The target was holo-[acyl-carrier-protein] synthase from Chlamydiota.

Target sequence: MSPILGLGIDIVEIDRIRKGIEEHGFRFTERLFTEEERAYCDAHVDPSPHYAGRFAAKEAIVKALGVGFGKEVSWQDIKILNDEKGKPHVYFSPAFLARLAAPSFLISISHEKNYVVATALWIDQEK

Starting nanobody, numbered sequentially along the chain: QVQLVEYGGGSVQAGGYLRLSCVASGSTFSDYTMGWYRQAPGKERELVASILSNGVSTYADSVKGRFTISRDNAKNTVYLQMNSLKPEDTAVYYCAAYRLFSFDSDYWGQGTQVTVSS

This is the structural model for those sequences.
Amino acid sequence: MSPILGLGIDIVEIDRIRKGIEEHGFRFTERLFTEEERAYCDAHVDPSPHYAGRFAAKEAIVKALGVGFGKEVSWQDIKILNDEKGKPHVYFSPAFLARLAAPSFLISISHEKNYVVATALWIDQEK
Amino acid sequence: QVQLVEYGGGSVQAGGYLRLSCVASGSTFSDYTMGWYRQAPGKERELVASILSNGVSTYADSVKGRFTISRDNAKNTVYLQMNSLKPEDTAVYYCAAYRLFSFDSDYWGQGTQVTVSS
């Protein structure tokens, strides 16, 4: 049995996120990001690359699951937070965890001047 | 009018096997995630196994290696093959259909009793 259940990758132009923030402000960030994620991103002088990284990571996770975001997909059910060493980790809402047995993901986020790339591996939890 | 109906419950000795099926009527759920849940007396309902629309399945640790979930979208049916049954598997088993990120569109069956005696 393969320990990898799915793979996703997403690339995001940072200026797309910047424009969304500039044009819609809190309405844009509230829809896509949890309060804890917004607090982290907004603590930076330029929050846009950090928002873009989280957006790309969430897209990659959904792609790895192999189901699309629908009209009722809640971006709030996925939270991307960095540990003390700056490594991103994914957390799911309790409601989502009740639907998918022990989901385990590895994510990686990288950026250049204009773009962010995120990958997500959905792995089968070994004992 | 949408219904999920479970079949295949019953009583069996420890070490035995059962196969549950869940038939959906009134609608198709080919784009839905399907799950089997169970609730033992005095316990909270817990997820046993789920199968996504793309066929990927996940299992609770307590049943991994013993239970297999599968789906047949042409028959609008999801199955749970339960092998090497233990007394702690005794519960009412429920079929559910849902989207992973939406909570307003869930469908549930009435449940079927599984009893495993030692």

All structures and binding outcomes described here were computed predictions, and none was measured.

The first round combined two binder mutations, L to I at position 52 in CDR2 and L to W at position 100 in CDR3. Following these changes, predicted binding was greatly reduced. Binder L52 had rested against target V67 and W122, while binder L100 had contacted target L65 and F96 and made a backbone hydrogen bond to target R99. The variant could not be placed reliably on the target. Either altered branching at 52 or added bulk at 100 may have spoiled the fit, but their effects could not be separated.

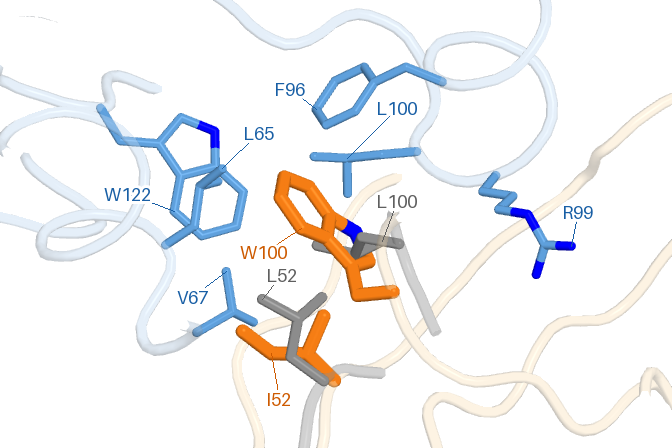
The L to I mutation at position 52 and L to W at position 100, with old side chains in gray, new ones in orange, and target residues including L65, V67, F96 and W122 in blue. In every panel, a dashed line is a polar contact in that particular model; the discussion ignores those that don't recur across predictions.

The second round changed V to W at position 56 in CDR2. Versus the incumbent, still the starting design, this variant was predicted to be a much weaker binder. The valine had lain against target L5 and W122, and with tryptophan no dependable binding mode emerged. Both side chains are hydrophobic, so the size of the indole was the likelier difficulty.

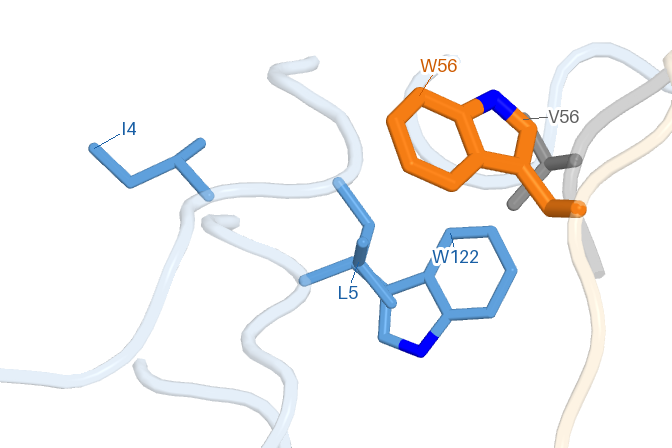
The V to W mutation at position 56, beside target I4, L5 and W122.

The third round introduced Y to D at position 59 in CDR2 and S to D at position 102 in CDR3, and predicted binding went up. Binder residue 59 had only grazed target A101 and now grazed A102 as well, while binder residue 102 kept its backbone hydrogen bond to target R99. The gains appeared elsewhere, as binder N54 met target V67 and binder D104 formed a salt bridge with target K71. Added negative charge may have suited a surface bearing K71 and R99, although neither mutation could be credited alone. Both were carried forward.

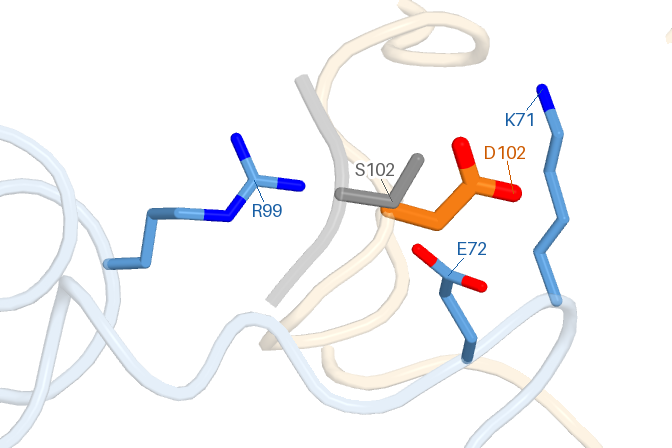
The S to D mutation at position 102, with target K71, E72 and R99.

Carrying D to Q at position 106 in CDR3, the fourth variant was expected to bind more weakly than the new incumbent. The aspartate had formed a salt bridge with target R99, which glutamine replaced with a hydrogen bond. Contacts between binder N54 and target V67, and between binder F101 and target V73, also disappeared. A neutral amide was apparently a poorer partner for the arginine than a carboxylate, and D106 was retained.

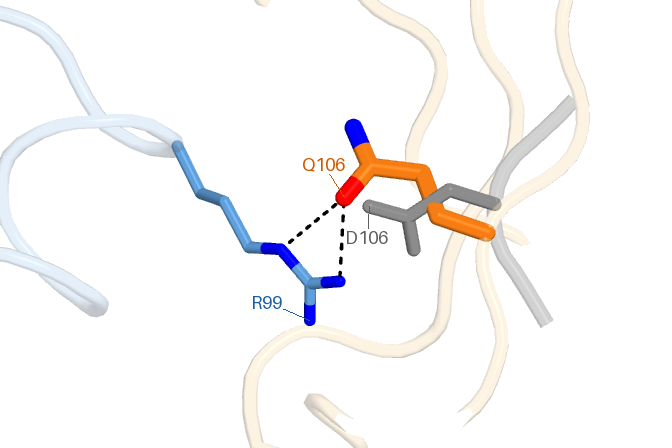
The D to Q mutation at position 106, beside target R99.

Following L to Y at binder position 100 in the fifth round, modelled binding was sharply reduced. In the incumbent, the leucine touched target L65, F96 and R99, and its backbone hydrogen-bonded to that arginine. The tyrosine variant yielded no trustworthy complex. Together with the first round, this suggested that the site accommodated an aliphatic side chain more readily than a large aromatic one.

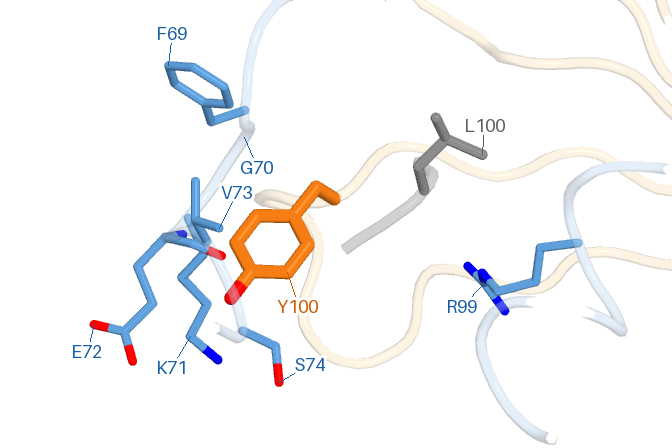
The L to Y mutation at position 100, superimposed on the earlier design's pose, with target F69 through S74 and R99.

The sixth round changed D to W at position 102. Versus the incumbent, the variant was predicted to be by far the weaker binder. The backbone hydrogen bond to target R99 survived, and the indole gained a contact with target E72, but binder D104 lost its salt bridge to target K71 and binder N54 parted from target V67. The new contact seemingly could not offset the exchange of a small acidic residue for a bulky neutral one.

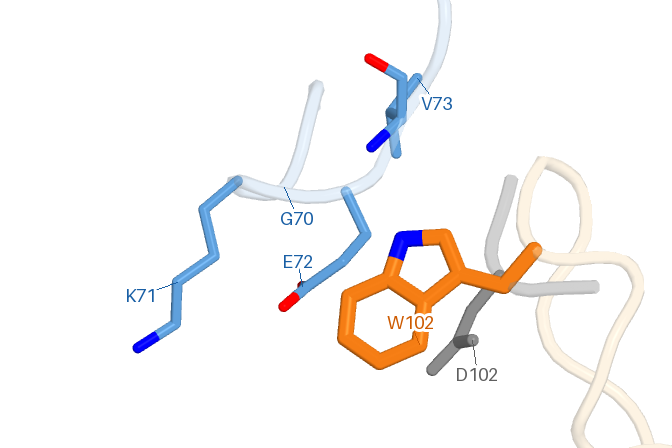
The D to W mutation at position 102, with target G70, K71, E72 and V73.

The seventh round paired S to L at position 50 with V to Q at position 56, both in CDR2, and computed binding went down steeply. Binder S50 had hydrogen-bonded to the backbone of target R99 and A101 and touched target L100, while binder V56 had covered target L5 and W122. The variant's placement was too uncertain to interpret. Leucine removed a hydrogen-bonding hydroxyl and glutamine brought a polar group to a hydrophobic patch, so either could have been responsible.

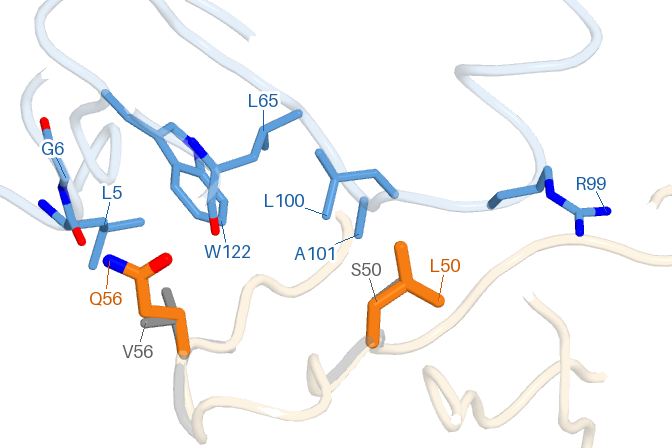
The S to L mutation at position 50 and V to Q at position 56, superimposed on the earlier design's pose, with target residues including L5, R99, A101 and W122.

Carrying F to Y at position 103 in CDR3, the eighth variant was predicted to bind more strongly than the incumbent. The phenylalanine had sat against target D77, A95 and R99. Tyrosine preserved these contacts and added hydrogen bonds to target D77 and the backbone of target F96. Its hydroxyl probably supplied polar bonding without disturbing the fit of the ring. The contacts of binder N54 with target V67 and binder D104 with target K71 were lost, suggesting that neither was essential. This variant became the incumbent.

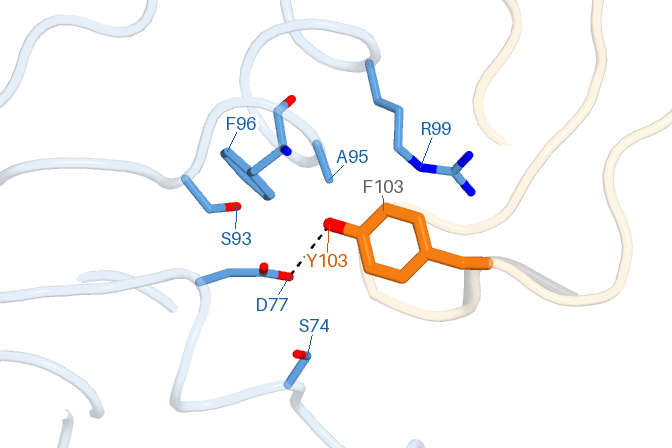
The F to Y mutation at position 103, with target residues including D77, A95, F96 and R99.

Following Y to W at position 98 in CDR3, in the ninth round, predicted binding was greatly reduced. The tyrosine had both leaned on target R99 and hydrogen-bonded to its backbone, whereas tryptophan kept only the packing. Binder R99 lost its backbone hydrogen bond to target R99, binder L100 stopped packing against that residue, and binder S50 lost its bond to target A101, although binder F101 gained contact with target D77. The larger ring, lacking a hydroxyl, appeared to unsettle the network around the target arginine.

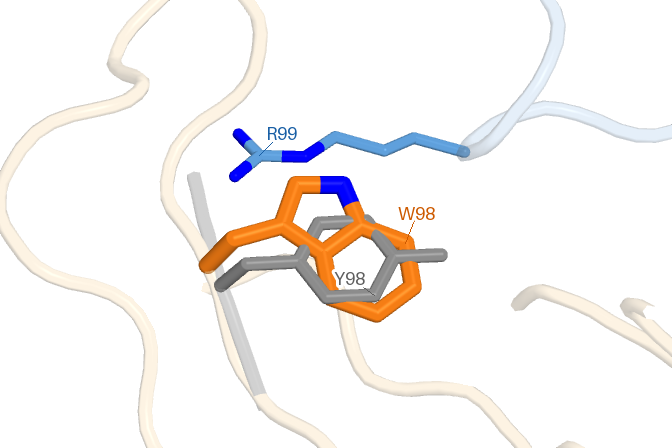
The Y to W mutation at position 98, beside target R99.

The tenth round changed Y to G at position 98. Against the incumbent, this variant was modelled as a much weaker binder. Glycine removed both the ring and the hydroxyl that had engaged target R99, and no reliable arrangement of the complex was found. Since both a larger and a smaller residue had fared poorly, the position seemed to need the particular shape and hydrogen bonding of tyrosine.

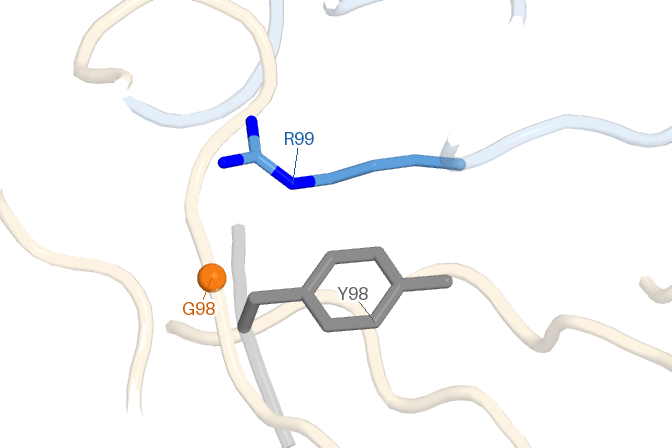
The Y to G mutation at position 98, beside target R99.

In the eleventh round, with T to W at position 58 in CDR2, predicted binding fell markedly. The threonine had touched target A101 and W122 and hydrogen-bonded to the A101 backbone. Tryptophan kept the A101 interactions but exchanged W122 for target L100. Binder L52 and L100 also gained contact with target L100, and binder F101 with target V67. However, binder L47 lost target L100 and A101, and binder S50 lost its bond to A101. The indole probably found room only by displacing its neighbours.

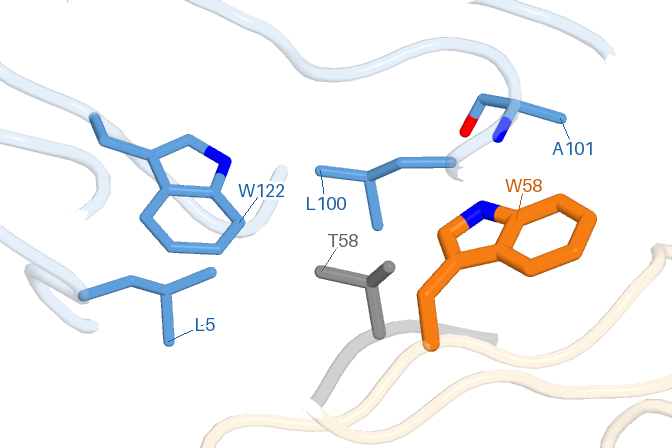
The T to W mutation at position 58, with target L5, L100, A101 and W122.

Carrying F to N at position 101 in CDR3, the twelfth variant was expected to be a weaker binder than the incumbent. The phenylalanine had occupied a largely hydrophobic site formed by target V62, L65, V73, S74, I78 and F96. Asparagine instead lay against target E72 and V73, hydrogen-bonding to the backbone of target G70 and, through its own backbone, to that of E72. Binder Y103 also stopped packing against target D77, and binder D59 approached the like charge of target D124. The new polar bonds apparently did not repay the lost hydrophobic burial.

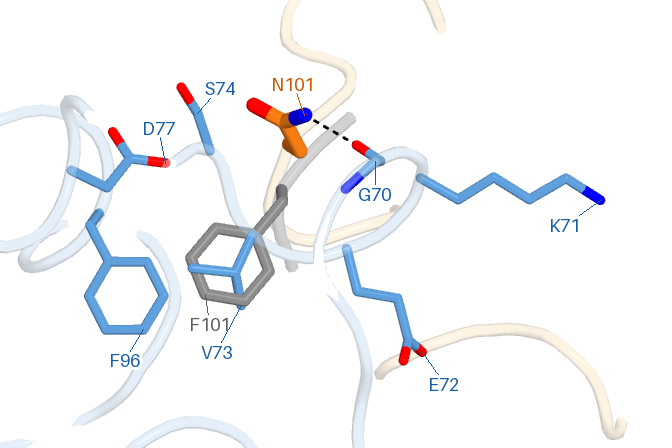
The F to N mutation at position 101, with target residues including G70, E72, V73 and F96.

Following F to L at position 101 in the thirteenth round, computed binding was reduced. Leucine retained target V73, I78 and F96, added F69 and D77, and made a backbone bond with target S74, but no longer reached V62 or L65. Binder D102 and Y103 gained contacts with target G70 and S74, respectively, while binder S50, T58 and K64 lost their respective interactions with target A101, W122 and D124. Hydrophobicity alone thus seemed insufficient without the reach of the phenyl ring.

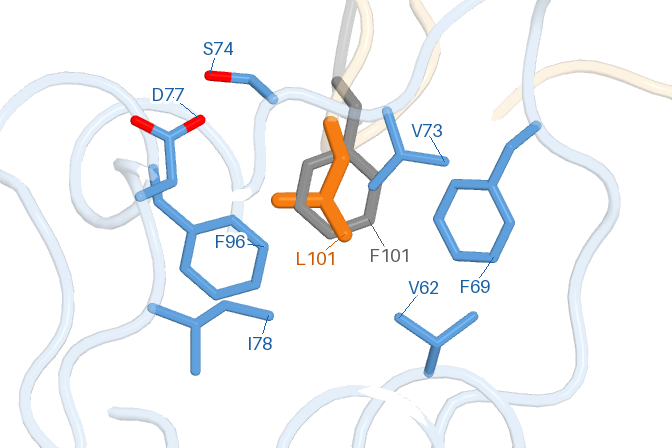
The F to L mutation at position 101, with target residues including V62, F69, V73, I78 and F96.

The fourteenth round changed T to S at position 58. Versus the incumbent, the variant was predicted to be about as good a binder. Serine touched target A102 in place of the threonine's contacts with target A101 and W122, including the hydrogen bond, and binder D59 drew near target D124. These contacts did not readily explain the unchanged outcome, though comparison with tryptophan suggested that small size mattered more here than any single interaction. The incumbent kept T58.

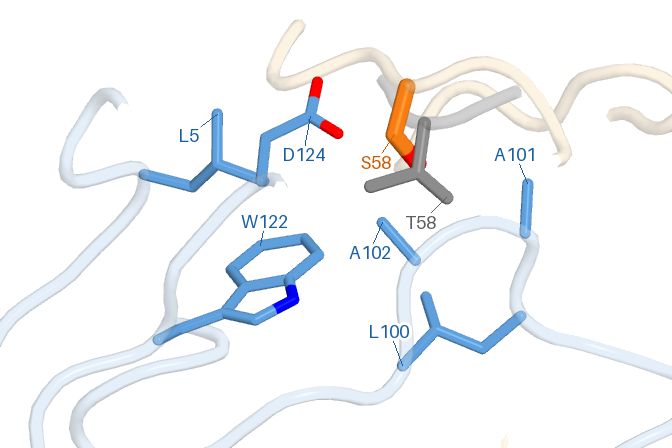
The T to S mutation at position 58, with target residues including A101, A102, W122 and D124.

In the fifteenth round, with R to E at binder position 99 in CDR3, predicted binding went up. Both residues hydrogen-bonded through their backbone to target R99, and the only new feature was the presumably unfavorable approach of binder D59 to target D124. The contacts therefore did not account for the gain. One possibility was that reversing the charge eased longer-range repulsion from target R99 and K71. The mutation was carried forward.

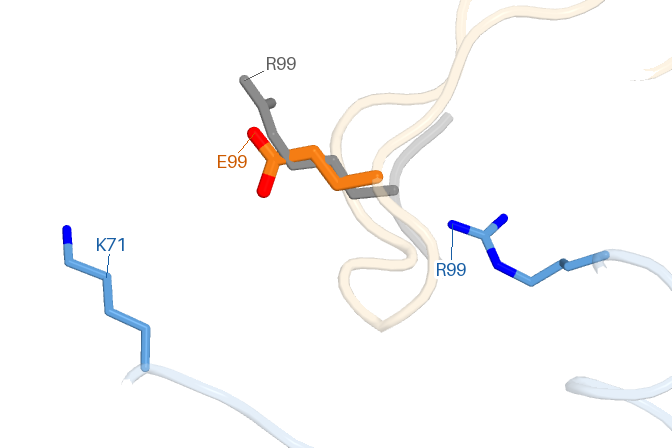
The R to E mutation at binder position 99, with target K71 and R99.

Carrying S to G at position 50, the sixteenth variant was predicted to bind more weakly than the incumbent. The serine had hydrogen-bonded to the backbone of target A101, whereas glycine made no consistent contact with the target. Binder L100 gained a contact with target L65, but this apparently did not compensate for the missing hydroxyl, and S50 was retained.

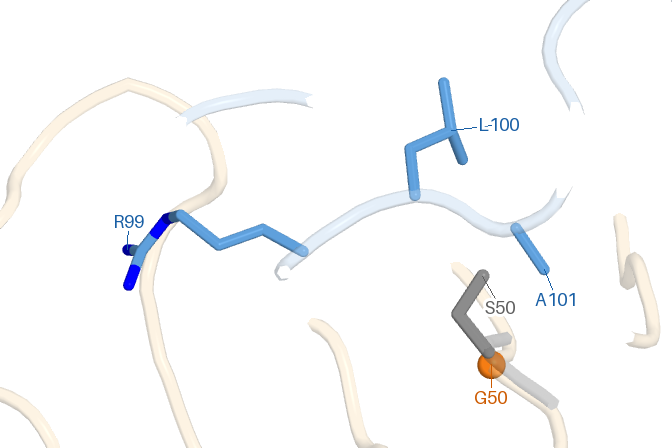
The S to G mutation at position 50, with target R99, L100 and A101.

The best design overall arose in the fifteenth round and combined Y to D at position 59, R to E at position 99, S to D at position 102 and F to Y at position 103. It was predicted to bind far better than the starting nanobody, with a confidently modelled interface.

Final sequence: QVQLVEYGGGSVQAGGYLRLSCVASGSTFSDYTMGWYRQAPGKERELVASILSNGVSTDADSVKGRFTISRDNAKNTVYLQMNSLKPEDTAVYYCAAYELFDYDSDYWGQGTQVTVSS

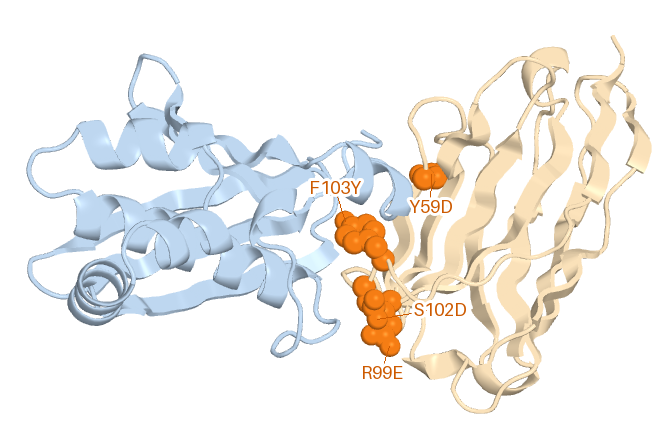
The whole final complex, with the target in pale blue, the binder in pale orange and the side chains that differ from the start as orange spheres.

Taken together, the predictions favored a binder whose CDR3 surrounded target R99, using tyrosine at 98, a carboxylate at 106 and backbone hydrogen bonds from 99, 100 and 102. They favored an acidic loop, with glutamate at 99 and aspartate at 102, although the latter was introduced only alongside aspartate at 59. The hydrophobic surface around target V62, L65, V73 and F96 was best served by binder L100 and F101, while binder Y103 added a hydroxyl for target D77. In CDR2, the preferred residues were compact: serine at 50 to bond with the target backbone, valine at 56 against target L5 and W122, and threonine or serine at 58. The predictions argued against tryptophan at binder positions 56, 58, 98 and 102 and against large aromatics at 100. They likewise disfavored removing the hydroxyl at 50, the ring at 98 or 101, or the charge at 106, even where new contacts appeared in exchange.